# Fitting a Nanobody to a Bacillaceae Cytosolic Protein

The nanobody covers a face of beta strands and a neighbouring bit of helix on its target, a cytosolic protein from Bacillaceae. This surface mixes glutamates and a histidine with small side chains such as alanine, valine and threonine.

Target sequence: MPILRPIMGRFEKQCETSDQHLDPTLQTRYYKKNSSELFLLLEQLLRRKQNLRIISSSREHGEIAAELNGAKKCFAVITVTGLMPLETAVDITISTEQSSPLGIYPTLKKELLSLYDAINNEFEFIGAGRYGNK

Starting nanobody: QVQLVESGGGLVQPGGSLRLSCAASGSTFFIFRMGWYRQAPGEQRESVASMNRGGGPYYADSVKGRFTISRDNAKNTVALQMNSLKPEDTAVYYCHAVQYRGSRIYQYWGQGTQVTVSS

The two are predicted to dock like this:
């Protein structure tokens, strides 16, 4: 059975991940790597991506802010949080100042999941939503 | 545009406890980092504790083990539980927030709340 999304949700200009997100694909993803090492390697990965420009990178706060220049200009904030020596959470927020006639949220979600795909290709994924979604 | 409102300061004896609270309002854009700075008379403002939106608490060495920061992203609130207070903790405590809006980085400060640790 398809689940209808509320029409107002399609026009949201911000899309984020969280452990308890109702959309399983937007639940926080966890990786088997030390948080400091993951942060440095993630920063290198992002510098290699086409149409992505790092605006700000803070190792102290585990934050990388980047501009994405695809079909719509978007802005990502990626956070890296170490829980245990080999258990690191990565959260992503995508936002935009632009709009779309049918709503911009699906575009934001697509960009967010594309970033996670790249991260999953580089690091060992171990679970989502505090491991409720493997 | 973002307004930060602190509460919870006051006068306390050494060894006592206080809980500071701060609420952010005035924007529908996410607040990415929230935290606390403090400034004693004649000193530079210094970072005390902060959390990014995914968690990841940071503490200054001088407060580790005594202070605990917590955050509620849905309410845009941050709190600082201060235990085992020392006279050296006497300062004005400022709520601080960082917001990314497009490519721009905005910082916001509260008005400050006085914490005095004295016998």
């Amino acid at each position: 059975m398809p689940i209808l999304r509320p029409i107002m949700g399609r026009f949201e200009k911000q899309c984020e991940t969280s452990d308890q997100h109702l959309d399983p694909t937007l639940q926080t993803r966890y990786y088997k790597k030390n948080s400091s090492e993951l942060f440095l390697l993630l920063e290198q990965l992002l510098r290699r991506k086409q149409n992505l420009r790092i605006i700000s990178s803070s190792r102290e706060h585990g934050e990388i802010a980047a501009e994405l220049n695809g079909a719509k200009k978007c802005f990502a904030v990626i956070t890296v949080t170490g829980l245990m020596p080999l258990e690191t959470a990565v959260d992503i927020t995508i936002s935009t100042e632009q709009s779309s006639p049918l709503g911009i949220y699906p575009t934001l979600k697509k960009e967010l999941l594309s970033l996670y795909d790249a991260i999953n290709n580089e690091f060992e994924f171990i679970g989502a939503g505090r491991y409720g979604n493997k | 545009q973002v307004q930060l409102v602190e509460s919870g300061g006051g006068l306390v004896q050494p060894g006592g406890s206080l809980r500071l609270s701060c609420a952010a309002s005035g924007s529908t854009f996410f607040i990415f980092r929230m935290g606390w700075y403090r400034q004693a008379p004649g000193e530079q403002r210094e970072s005390v504790a902060s959390m990014n939106r995914g968690g990841g608490p940071y503490y200054a060495d001088s407060v580790k083990g005594r202070f605990t920061i917590s955050r509620d992203n849905a309410k845009n609130t941050v709190a600082l539980q201060m235990n085992s207070l020392k006279p050296e903790d006497t300062a004005v405590y400022y709520c601080h927030a960082v917001q990314y809006r497009g490519s721009r980085i905005y910082q916001y400060w509260g008005q400050g709340t006085q914490v005095t640790v004295s016998s």

All structures and shifts in binding here are computed, and none is confirmed by experiment. Numbering runs sequentially along each chain, not by an antibody scheme. Each trial changes binder residues in the reference, the best design so far, mostly in its binding loops, CDR1 to CDR3.

## Around the target's His61, Glu63 and Gln14

Q: Binder Arg33 forms a salt bridge with target Glu63 and rests against His61, while binder Phe29 and Ser103 only graze the surface. Which binds more strongly, the starting design or a variant with Phe29 to Ser, Arg33 to Thr and Ser103 to Arg?

A: The starting design is predicted to be stronger. The variant cannot be placed reliably. Losing the salt bridge is a plausible cause, though the changes are not separated.

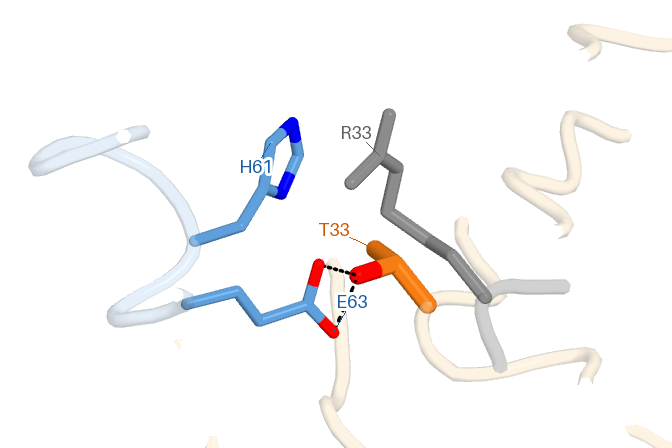
Arg33 to Thr beside target His61 and Glu63, with the old side chain gray, the new one orange and target residues blue. Dashes in these pictures mark polar contacts in a single prediction; the text follows the consensus of the predictions, so the two can differ.

Q: Binder Phe30 lies against target Gln14, Glu16 and Thr93, and its backbone hydrogen-bonds to Gln14. Binder Tyr106 and Gln107 make no lasting contact. Should Phe30 to Ile, Tyr106 to Leu and Gln107 to Asn be avoided?

A: No, together they boost predicted binding and give the new reference. Ile30 still touches target Gln14 and Glu16, and binder Ser50 gains a hydrogen bond to target His61. No single change can take the credit.

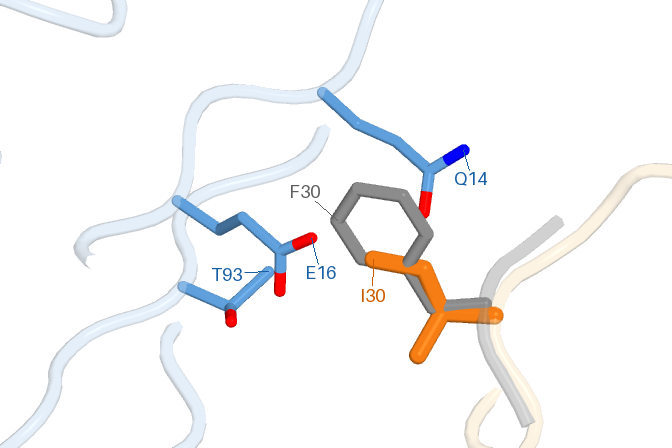
Phe30 to Ile beside target Gln14, Glu16 and Thr93.

Q: Binder Asn52 hydrogen-bonds to the backbone of target His61 and touches Glu63 and Thr79. Does Asn52 to Gln reduce binding?

A: Yes, predicted binding falls. Gln52 keeps the backbone bond and adds one to target Glu63, while binder Phe32 shifts from target Thr93 to Glu63. The longer side chain may disturb the local fit.

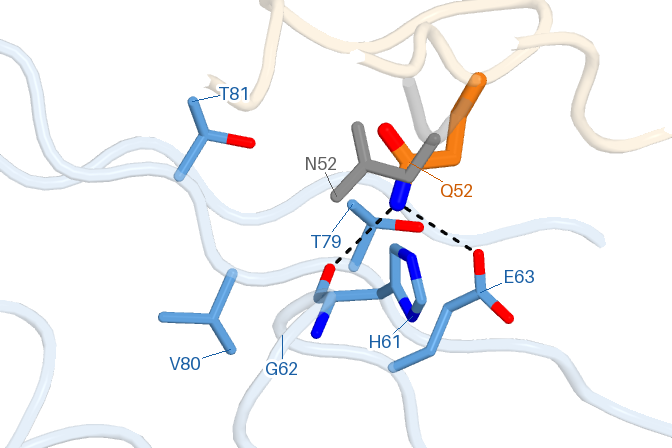
Asn52 to Gln beside target His61, Glu63 and Thr79.

Q: Binder Ile30 touches target Gln14 and Glu16, Arg33 pairs with target Glu63, and Ser50 bonds to target His61. If built, would a variant with Ile30 to Asp, Arg33 to Asn and Ser50 to His beat the reference?

A: Probably not; it is predicted to fall far short. No dependable bound arrangement emerges. Removing a positive charge and adding a negative one probably suits these glutamates poorly.

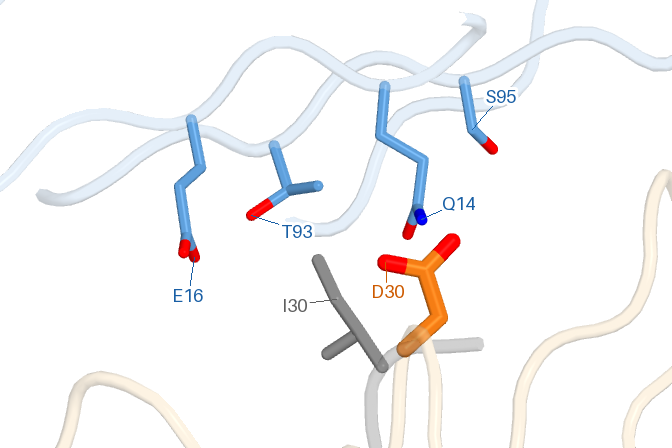
Ile30 to Asp, overlaid on the reference pose, near target Gln14, Glu16 and Thr93.

## The target's Ala65 and Val77 patch

Q: Binder Tyr100 covers target Ala65 and Val77 and hydrogen-bonds to Glu63, the partner of binder Arg33. Binder Tyr58 leans on target Glu60 and His61. Do Arg33 to Asn, Tyr58 to Pro and Tyr100 to Val improve binding?

A: No, computed binding is far worse. The variant has no trustworthy placement, perhaps because several contacting side chains disappear at once.

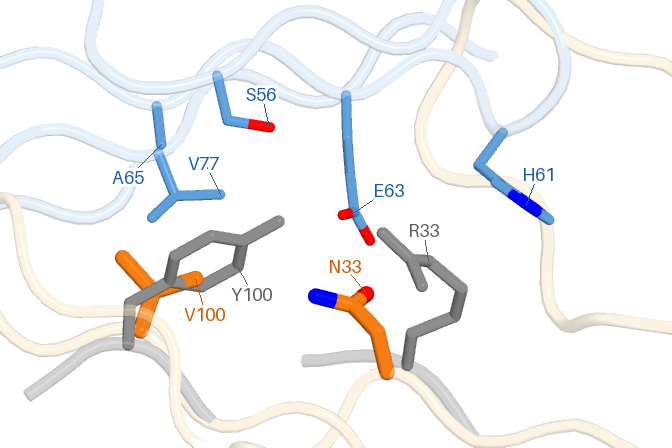
Tyr100 to Val and Arg33 to Asn, overlaid on the reference pose, near target His61, Glu63, Ala65 and Val77.

Q: Now take Tyr100 to Asn alone, replacing the side chain that spans target Glu63, Ala65 and Val77. Which binds more strongly, variant or reference?

A: The reference, by a large predicted margin. The variant's position is again uncertain. Asparagine is probably too short and polar to cover the hydrophobic patch while reaching the glutamate.

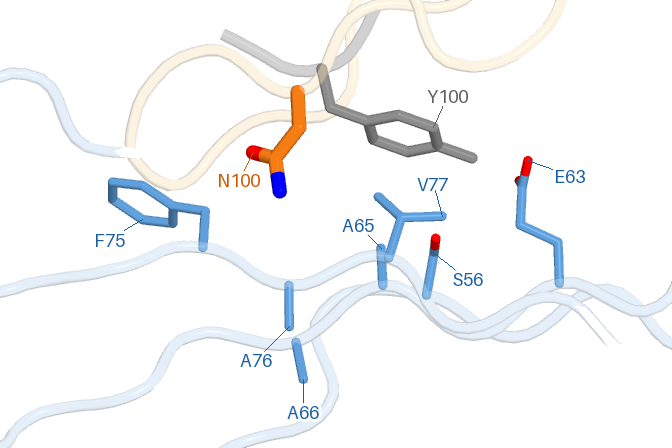
Tyr100 to Asn beside target Glu63, Ala65 and Val77.

## CDR2 and its neighbours

Q: Binder Pro57 has no steady contact with the target. Should Pro57 to Ala be avoided?

A: No, it greatly boosts predicted binding and joins the reference. Ala57 makes no steady contact either. However, binder Asn52 trades its contact with target Glu63 for a hydrogen bond to Thr81. Binder Arg53 gives up a salt bridge with target Glu16 to bond to the Thr17 backbone and touch Thr79. Removing proline's constraint may let the loop settle better.

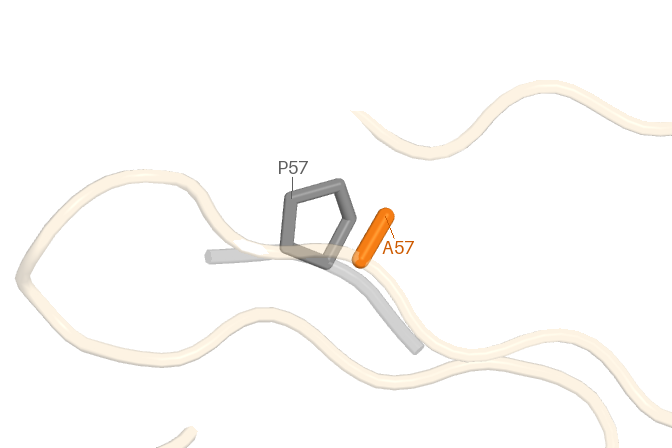
Pro57 to Ala, with no target residue close enough to draw.

Q: Binder Phe32 sits on target Val77 and Thr93, Gly55 grazes target Thr81, and Tyr58 touches target Glu60 and His61, hydrogen-bonding to the former. Do Phe32 to Asn, Gly55 to Leu and Tyr58 to Asn reduce binding?

A: No, predicted binding increases, and all three are carried forward. Asn32 only brushes the target, Leu55 has no lasting contact, and Asn58 keeps the hydrogen bond. The backbones of binder Thr28 and Ile30 now bond to target Gln14. Binder Arg53 returns to target Glu16, and the previous trial's new contacts vanish. A shift in seating may help, but the contacts do not clearly explain the gain.

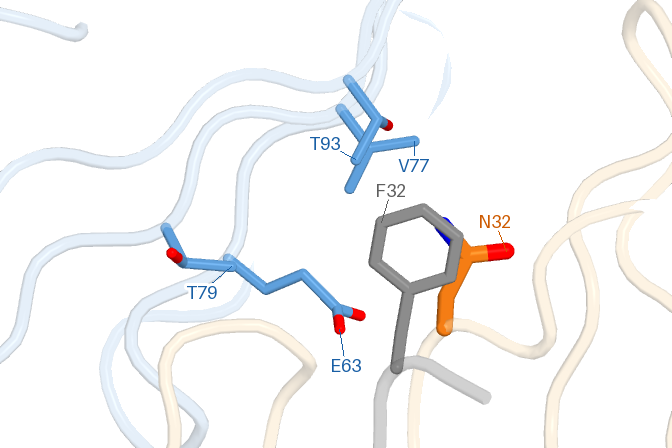
Phe32 to Asn beside target Glu63, Val77 and Thr93.

Q: Binder Arg53 forms a salt bridge with target Glu16. Would an Arg53 to Lys variant beat the reference?

A: Probably not; they are predicted to be even, so the reference stays. Lys53 keeps the bridge, touches target Asp91 and bonds to Thr93 and the Thr17 backbone. Losing CDR1's backbone bonds to target Gln14 may offset these gains.

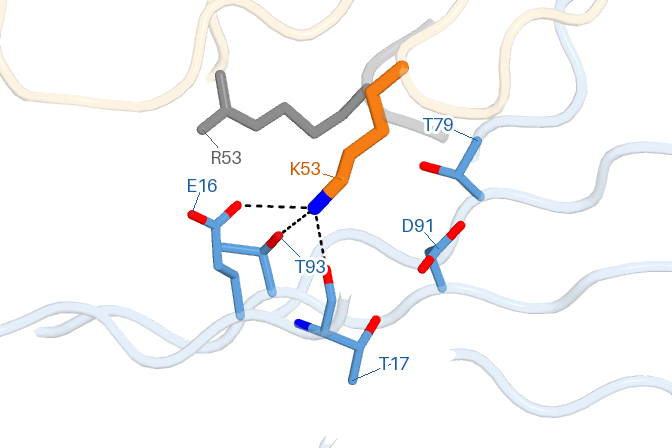
Arg53 to Lys beside target Glu16, Thr17, Asp91 and Thr93.

Q: Binder Arg53 pairs with target Glu16, Asn58 bonds to target Glu60, and Ile105 skims target Ser56. Do Arg53 to Leu, Asn58 to Leu and Ile105 to Met improve binding?

A: No, predicted binding stays about the same, and the reference stands. Leu53 loses the salt bridge, Leu58 rests on target Glu60 and His61, and Met105 makes no steady contact. The bridge seems dispensable, though new contacts, such as a hydrogen bond from binder Arg33 to target His61, may compensate.

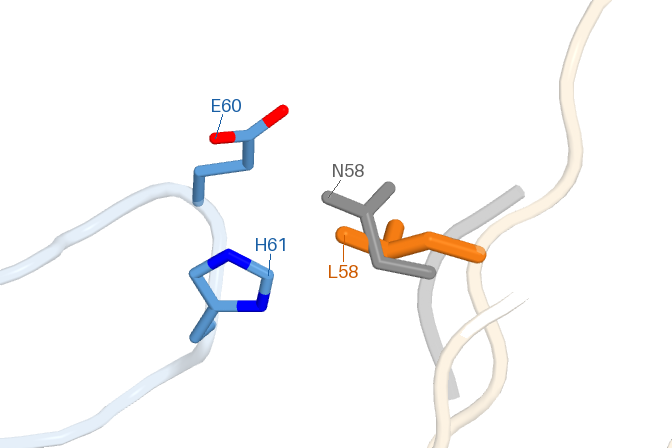
Asn58 to Leu beside target Glu60 and His61.

## Where CDR1 and CDR2 meet the target

Q: Binder Arg33 and Arg53 pair with target Glu63 and Glu16 respectively, and Ile105 skims target Ser56. How does a variant with Arg33 to Ile, Arg53 to Phe and Ile105 to Leu rank against the reference?

A: The reference is predicted to bind far more strongly. Ile33 touches target His61 and Glu63, while Phe53 and Leu105 make little or no contact. Both salt bridges go, as does binder Tyr100's bond to target Glu63. Since the previous trial tolerates losing Arg53, leaving Glu63 without these polar partners is the likelier cause.

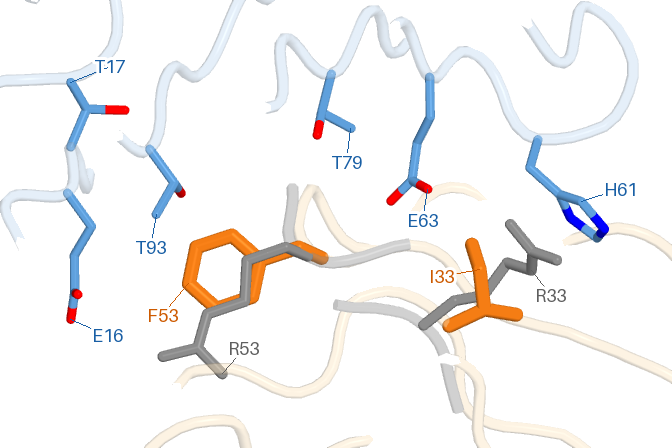
Arg33 to Ile and Arg53 to Phe beside target Glu16, His61 and Glu63.

Q: Binder Asn52 bonds to the target's His61 backbone and touches Thr79. Should Asn52 to His be avoided?

A: Yes, predicted binding drops. His52 keeps both contacts, but binder Asn58 loses its bond to target Glu60, and binder Leu55 meets target Tyr30 and Leu83. The bulkier ring may nudge the loop out of place.

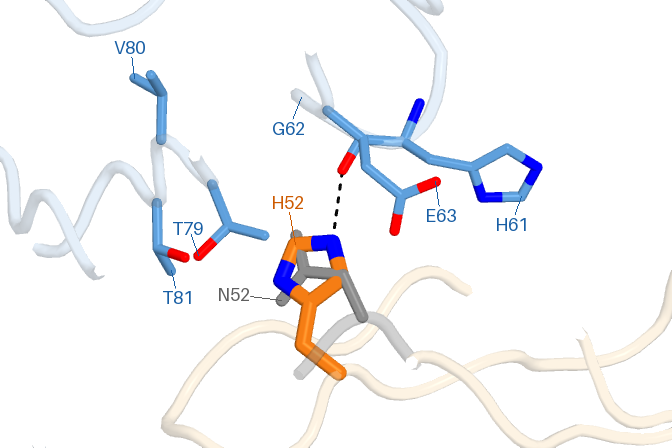
Asn52 to His beside target His61 and Thr79.

Q: Binder Arg33 and Asn52 together engage target His61, Glu63 and Thr79, while Gly54 brushes target Thr79, Thr81 and Asp91. Do Arg33 to Tyr, Asn52 to Gln and Gly54 to Ile reduce binding?

A: Yes, predicted binding falls sharply. No convincing complex emerges. Lost charge and added bulk may both contribute.

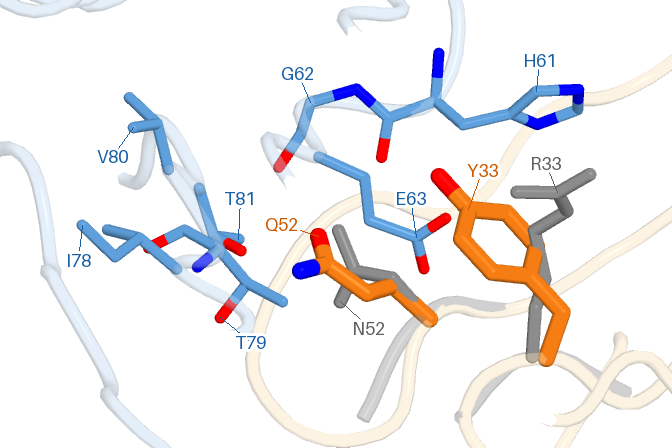
Asn52 to Gln and Arg33 to Tyr, overlaid on the reference pose, near target His61, Glu63 and Thr79.

Q: Binder Thr28 hydrogen-bonds through its backbone to target Gln14. Would a Thr28 to Leu variant beat the reference?

A: Probably not; their predicted binding is even, and Thr28 stays. Leu28 makes the same backbone bond, which probably explains why the side chain matters little.

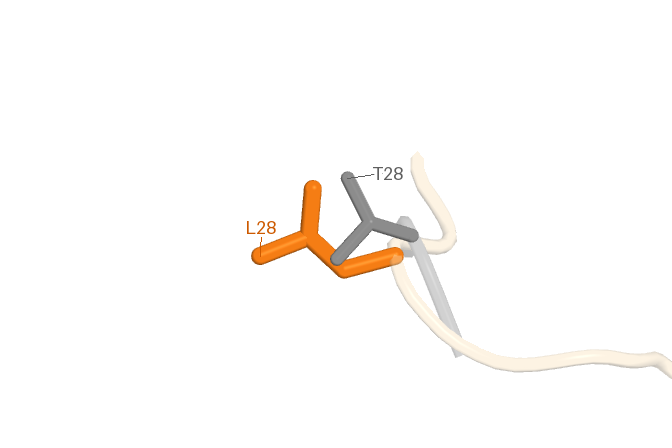
Thr28 to Leu, with no target residue close enough to draw.

Q: Binder Asn52 sits against target Thr79 and bonds to the His61 backbone. Does Asn52 to Leu improve binding?

A: No, it is predicted to bind worse. Leu52 touches target Glu63 and Thr79 but loses the hydrogen bond. Gln and His keep that bond and also fall short, so this site probably needs compactness as well as polarity.

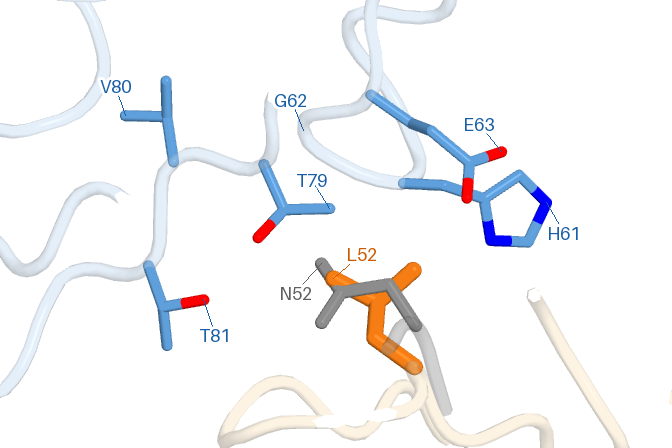
Asn52 to Leu beside target His61, Glu63 and Thr79.

## The whole interface

The best design carries Phe30 to Ile, Phe32 to Asn, Gly55 to Leu, Pro57 to Ala, Tyr58 to Asn, Tyr106 to Leu and Gln107 to Asn. It is predicted to bind far better than the start, with a confidently modelled interface.

Final nanobody: QVQLVESGGGLVQPGGSLRLSCAASGSTFIINRMGWYRQAPGEQRESVASMNRGLGANYADSVKGRFTISRDNAKNTVALQMNSLKPEDTAVYYCHAVQYRGSRILNYWGQGTQVTVSS

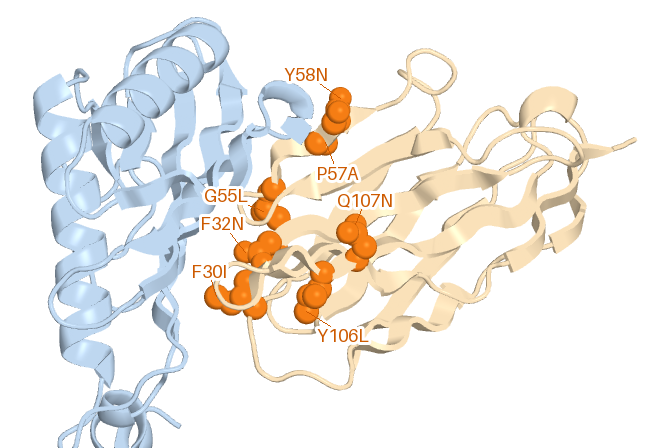
The final complex, with the target pale blue, the binder pale orange and side chains that differ from the start as orange spheres.

The predictions favor a binder built around the target's Glu63 and His61. Binder Tyr100 supplies a ring over target Ala65 and Val77 and a hydrogen bond to Glu63. Binder Arg33 supplies the matching positive charge, although its importance is inferred only from combined changes. Binder position 52 favors compact, polar asparagine, and position 57 favors alanine over proline.

Around this core, binder Ile30 lies against target Gln14, Glu16 and Thr93, and Asn58 bonds to target Glu60. Binder positions 28, 53 and 58 tolerate some variety, and positions 30, 32 and 58 need not be aromatic. The predictions argue against removing Arg33, shrinking Tyr100, or putting a bulkier or nonpolar side chain in place of Asn52.